# Editing a minibinder against a CdvA-like coiled-coil protein

A phenylalanine sits at the heart of this site, projecting from a target helix with side chains from both of the binder's helices gathered around it. The target is a CdvA-like coiled-coil domain-containing protein from Thermoprotei, and the design is a 65-residue minibinder. All structures and effects described here come from computation, not from experiment.

Target sequence: MIITLDQLDKFVGQMIKDEYGRILGKLVMVYSNVSGEVESIELSINDAMYEGVPASRIKLTPDGLVVVPEWKVKALDIENKLDRVKKRLRATEDLYRKGTVPVHAYEELKRKLEVEFRNLKEEVKKVKELLRKRAGELEDLIIRLEKDLTNLQVLYMSNEFSEASYKIAADFLRNNRTKSLDEKRDVEKHLELISKLETEAGEIRQAAEAPQQTLTTPSTPATQSMPKAESPIQVQVVDT

Starting binder: GLEGMSRAEKREFFRKEFAELLLRSDMALSSALMSGASKEDRDRISDQILENFLDFFDRVREAFS

Computed backbone of the complex, before any changes:
Amino acid sequence: MIITLDQLDKFVGQMIKDEYGRILGKLVMVYSNVSGEVESIELSINDAMYEGVPASRIKLTPDGLVVVPEWKVKALDIENKLDRVKKRLRATEDLYRKGTVPVHAYEELKRKLEVEFRNLKEEVKKVKELLRKRAGELEDLIIRLEKDLTNLQVLYMSNEFSEASYKIAADFLRNNRTKSLDEKRDVEKHLELISKLETEAGEIRQAAEAPQQTLTTPSTPATQSMPKAESPIQVQVVDT
Amino acid sequence: GLEGMSRAEKREFFRKEFAELLLRSDMALSSALMSGASKEDRDRISDQILENFLDFFDRVREAFS
């Protein structure tokens, strides 16, 4: 998770790519804190232009250092939050159904998780909009590259330039189209996953509201047995 | 100024020039996507890349004619 200065030294001076193979620039600087933990890097686009990349967008792979697009960092973050809320909702309902938690503890946990999920839905909306915007940008570029390839093909068939020239230019256009198609597919996959996680969490929440407490016990309110469940559960102190 | 070059030297010169052109073109597309350029700007950059390739091929053709 934490990338250190020592891990990045060997990449200084090399061209750095994104996850889809696009060349972003040359690694010229690594900025770290006093503990040697990387906070950001700086890429040179040309002699006069530099681009800063925060550590949250950097990933070490077996093939080297790659840069993660901002949309993907945000998508992965919201996916993790949704998955966590979903799992906690499910666990809370399971524990209550088994009779291992008192009603007052269950209601407090349920209320907290409902607030968390409601807040998360607003964040989900923003992330989905970001992903849809990116997919549209990639589709526009794909369509444009297809048009450029067609134009090149017409010029080649009209004997405007050699087969060797055609192949090199066509390969460039096709490779860039493929990179954009790969990214667009990844955006769509994450959009689908976010929607799935949101739906699943919502279904667990809805099931918990009706018809609850029917199958566990018809017990009196003050005489619920006091099993040792309190003792083992106390270690679930609320750590924020 | 290519008049003092052999045919092999010219070929190597243009090979290096084209490699640089491809690299610049790749980074121009990457930068447009990273910066959130408008559709109009992305289209213009894509068209400029193709035009630069065609201009380069004309230069090569003239140098070896």

Each mutant is made from, and compared with, the best design so far, which I call the baseline. Edits always refer to binder positions.

## The central phenylalanine and its charged surroundings

D26→I, in helix 1, is expected to reduce affinity sharply. The original aspartate rests against target F172 and forms a salt bridge with target K179. With isoleucine, the binder cannot be placed reliably. Losing the charge pair is a plausible cause, since a hydrocarbon side chain has nothing to offer the lysine's amino group.

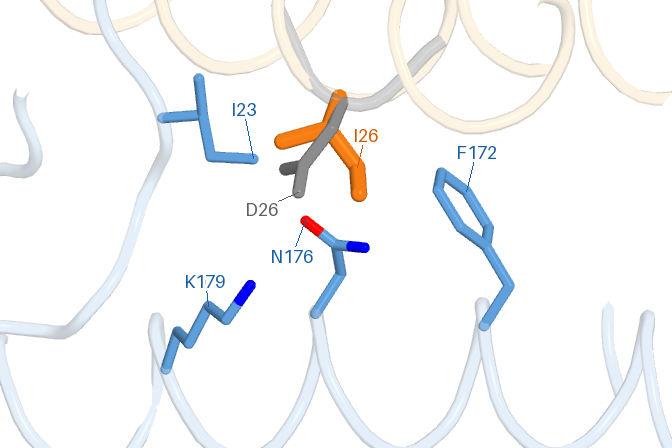
D26→I, laid onto the earlier design's pose, with the old side chain in gray, the new one in orange and target I23, F172, N176 and K179 in blue. Here and below, any dashes link polar atoms that lie close in one sampled model; the text goes by what most predictions agree on, which may be fewer bonds.

D43→N, in helix 2, is expected to leave affinity about where it is. The aspartate lies against target R144, and asparagine keeps that contact while adding a hydrogen bond. Binder K39 also gains a salt bridge to target D140. These gains may just offset the removal of a negative charge beside an arginine, and the edit is not kept.

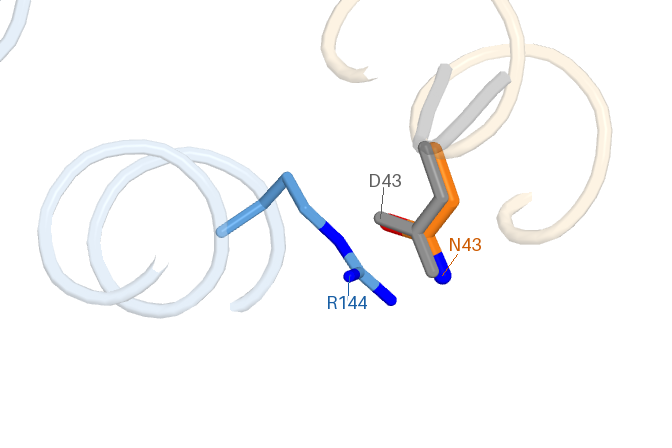
D43→N beside target R144.

With K39→P, the expected result is reduced affinity. The lysine, early in helix 2, leans on target D140, whereas the mutant has no dependable pose. Proline removes a long, positive side chain and restricts the backbone, and either change could matter.

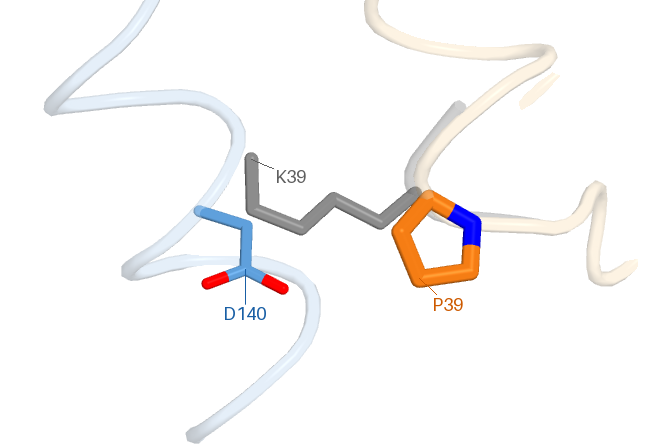
K39→P beside target D140.

F53→Y is also expected to reduce affinity. From helix 2, the phenylalanine touches target A169 and F172. Tyrosine keeps only F172, although binder M27 and S30 pick up target I45 and R22, respectively. The added hydroxyl probably fits poorly in this nonpolar spot.

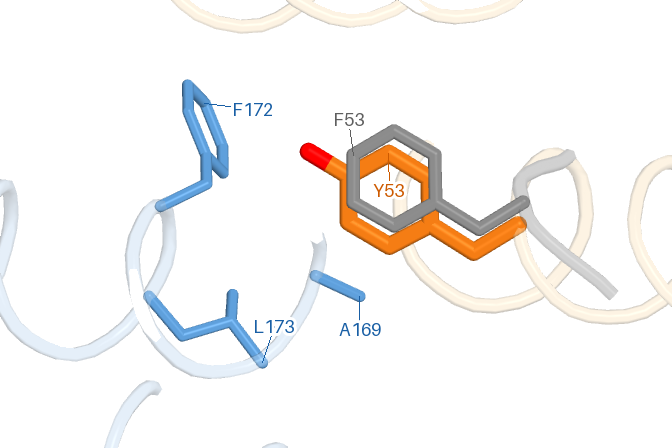
F53→Y with target A169, F172 and L173.

For R42→H, in helix 2, the prediction is a reduction in affinity. Arginine lies along target E137 and forms a salt bridge with D140. Histidine gives up both and instead meets target R144, with a hydrogen bond involving the backbone, while binder M27 gains target I45. A shorter, mostly neutral side chain seems a poor match for the acidic patch.

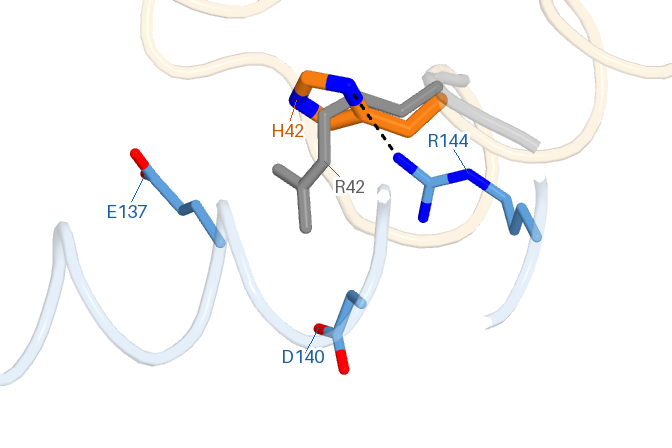
R42→H with target E137, D140 and R144.

R42→E is likewise expected to reduce affinity. No trustworthy pose emerges, but glutamate would bring a negative charge toward target E137 and D140. Both mutants at this position suggest that arginine's positive charge matters. The starting design remains the baseline.

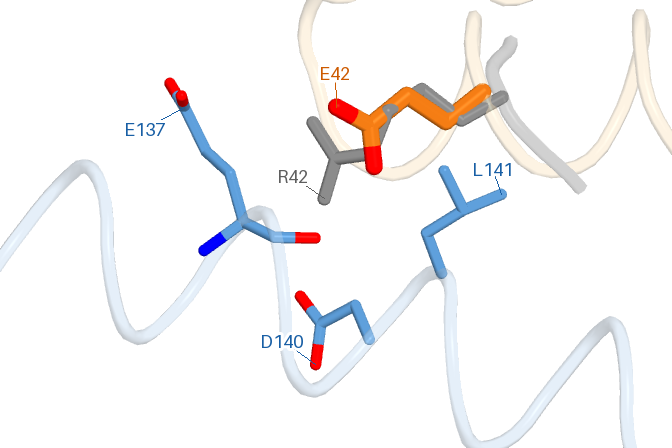
R42→E with target E137, D140 and L141.

## Helix 1 and the target's strands and loops

M34→F is expected to enhance affinity. Methionine contacts target L24 and E51 on the strands, and phenylalanine keeps both while extending to R57 in a loop. Binder M27 also gains target I45, and binder S30 gains target R22. A broad, rigid ring may cover this surface better than a flexible chain does. This mutant becomes the baseline.

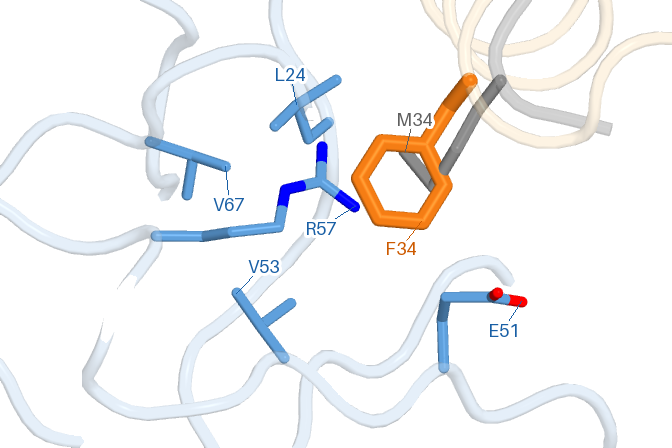
M34→F with target L24, E51, V53, R57 and V67.

Next door, S35→R makes no appreciable difference to expected affinity. Serine has no lasting contact with the target, and arginine only grazes target E51, while binder F34 adds target V53. The opposite charges form no salt bridge, which may explain the flat result. Serine stays.

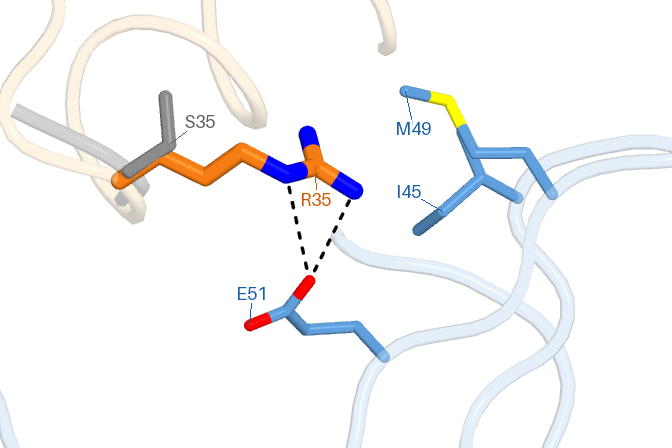
S35→R with target I45, M49 and E51.

Enhanced affinity is expected from D26→E. Glutamate preserves the contact with target F172 and the salt bridge to K179, and it now reaches target I23, both touching it and hydrogen bonding to its backbone. Elsewhere, binder F18 gains target A169, binder L50 gains target N151, and binder S30 shifts its packing from target R22 to L24. Taken with the isoleucine result, this suggests that the position needs its charge and benefits from extra reach. E26 joins F34 in the baseline.

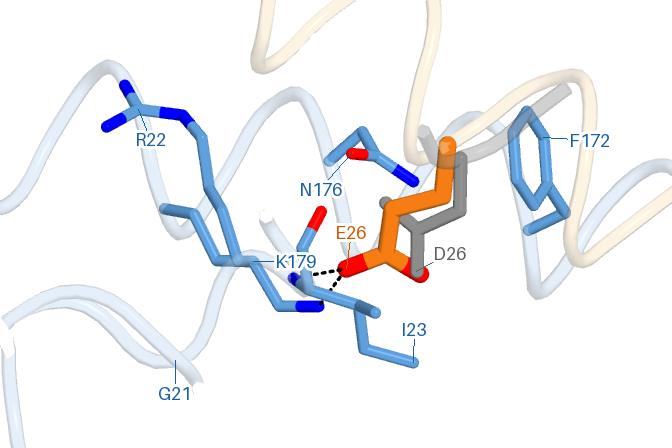
D26→E with target G21, R22, I23, F172, N176 and K179.

On this updated baseline, S35→R is expected to leave affinity essentially unchanged. Where serine has no stable partner, arginine merely brushes target M49 and E51. Binder S30 and F34 gain target R22 and L24, respectively, but binder L50 loses target L152. The edit is not carried forward.

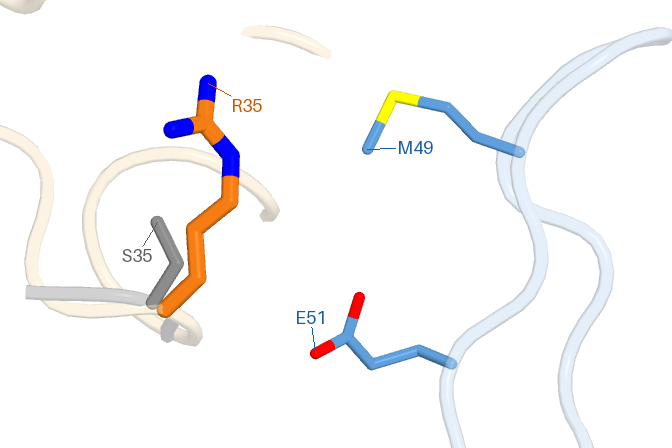
S35→R with target M49 and E51.

## The acidic patch and the strand surface

K39→P, now made with E26 and F34 in place, is expected to reduce affinity. Lysine's contact with target D140 disappears, and proline finds no consistent replacement. The same outcome in two backgrounds points to a local cost, though it does not separate side-chain loss from backbone strain.

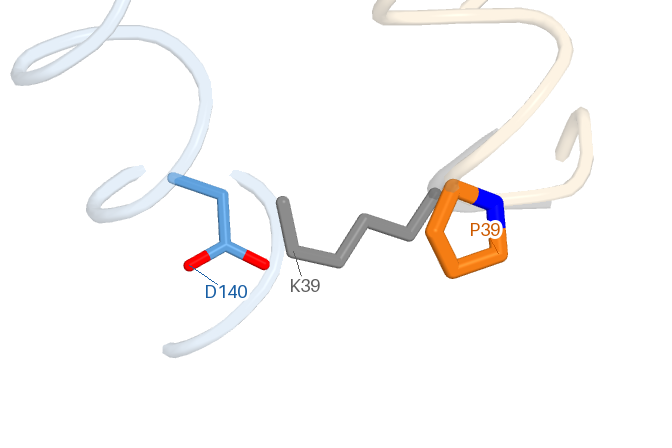
K39→P near target D140.

Back in helix 1, M27→E reduces predicted affinity. Methionine nestles against target I23 and I45. Glutamate leaves both for target N46, touching it and hydrogen bonding to its backbone, and binder S30 regains target R22. The polar contact apparently does not repay the lost hydrophobic packing, so methionine stays.

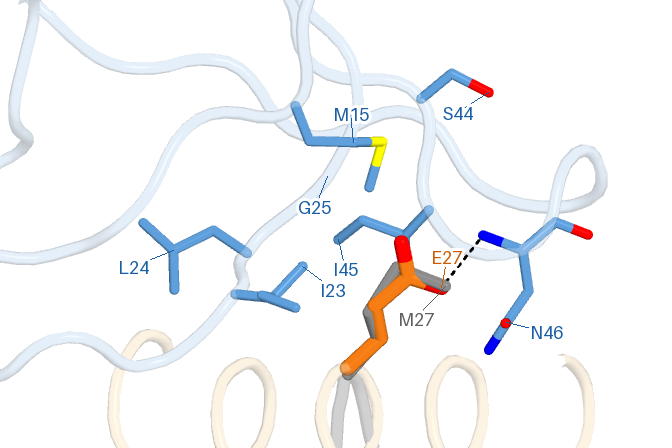
M27→E with nearby target residues, including I23, I45 and N46.

## Around target S165

V60→E, late in helix 2, is expected to enhance affinity. Valine makes no persistent contact, whereas the longer glutamate hydrogen bonds to target S165. Its neighbours adjust too: binder F57 gains target L152 and binder R61 settles against target E160, while binder L50 and L54 lose target N151 and F161, respectively. The new bond plausibly secures this end of the helix, and E60 enters the baseline.

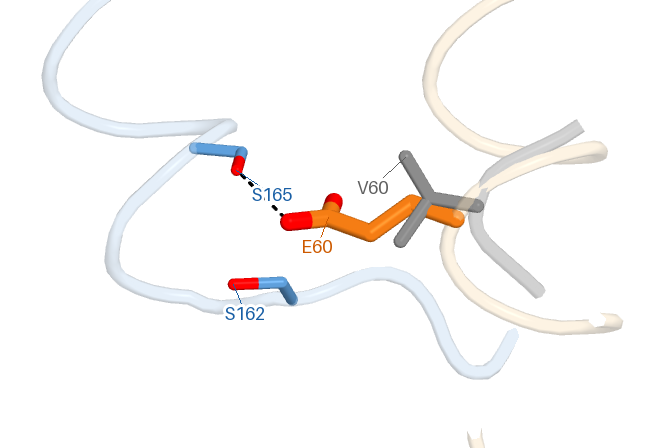
V60→E with target S162 and S165.

E60→N is expected to bring a large reduction in affinity. The hydrogen bond to target S165 goes, and asparagine holds no other contact. Binder F18 also loses target S165 and A169, and the distant binder L33 loses its packing against target R134, although binder L54 recovers target F161. Being polar is apparently not enough here, and glutamate's length, charge or both may be needed. E60 is retained.

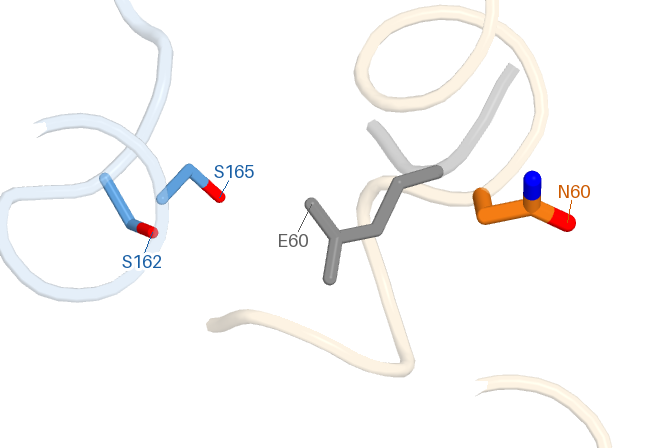
E60→N with target S162 and S165.

With F18→Y, in helix 1, expected affinity holds roughly level. Phenylalanine sits against target S165, I168 and A169. Tyrosine still rests on S165 and I168 and hydrogen bonds to the backbone of S165 and A169. Binder L22 and F57 also gain target I168 and Y166, respectively. The cost of stripping water from the hydroxyl may cancel these gains, and the baseline keeps F18.

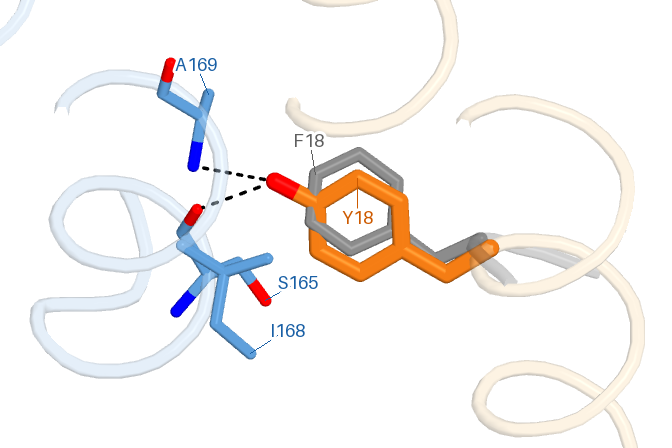
F18→Y with target S165, I168 and A169.

## The whole interface

The best design overall is D26→E + M34→F + V60→E, a combination expected to enhance affinity greatly over the starting binder.

Final binder: GLEGMSRAEKREFFRKEFAELLLRSEMALSSALFSGASKEDRDRISDQILENFLDFFDREREAFS

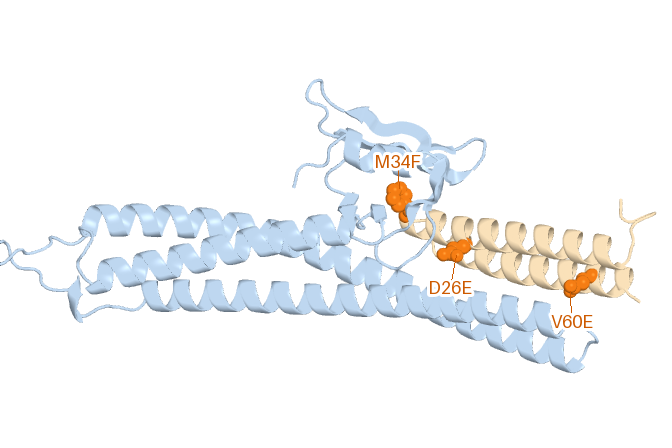
The final complex, with the target in pale blue, the binder in pale orange and the side chains that differ from the start as orange spheres.

The predictions favor a nonpolar core around target F172 and A169, supplied by binder F18, L22, L29, F53 and F57. Toward the target's strands, they favor a hydrophobic side chain at binder position 27 and an aromatic ring at 34. Binder L33, L50 and L54 extend the nonpolar surface, though no edit tests them.

Around that core, the predictions favor charged side chains long enough to meet their partners. That means glutamate at binder position 26 for target K179 and I23, glutamate at 60 for target S165, and binder K39 and R42 facing the acidic patch around target D140.

They disfavor isoleucine at binder position 26, glutamate at 27, proline at 39, loss of the positive charge at 42, tyrosine at 53 and asparagine at 60. Extra contacts alone are a poor guide, since F18→Y, S35→R and D43→N all add some without a predicted gain in affinity.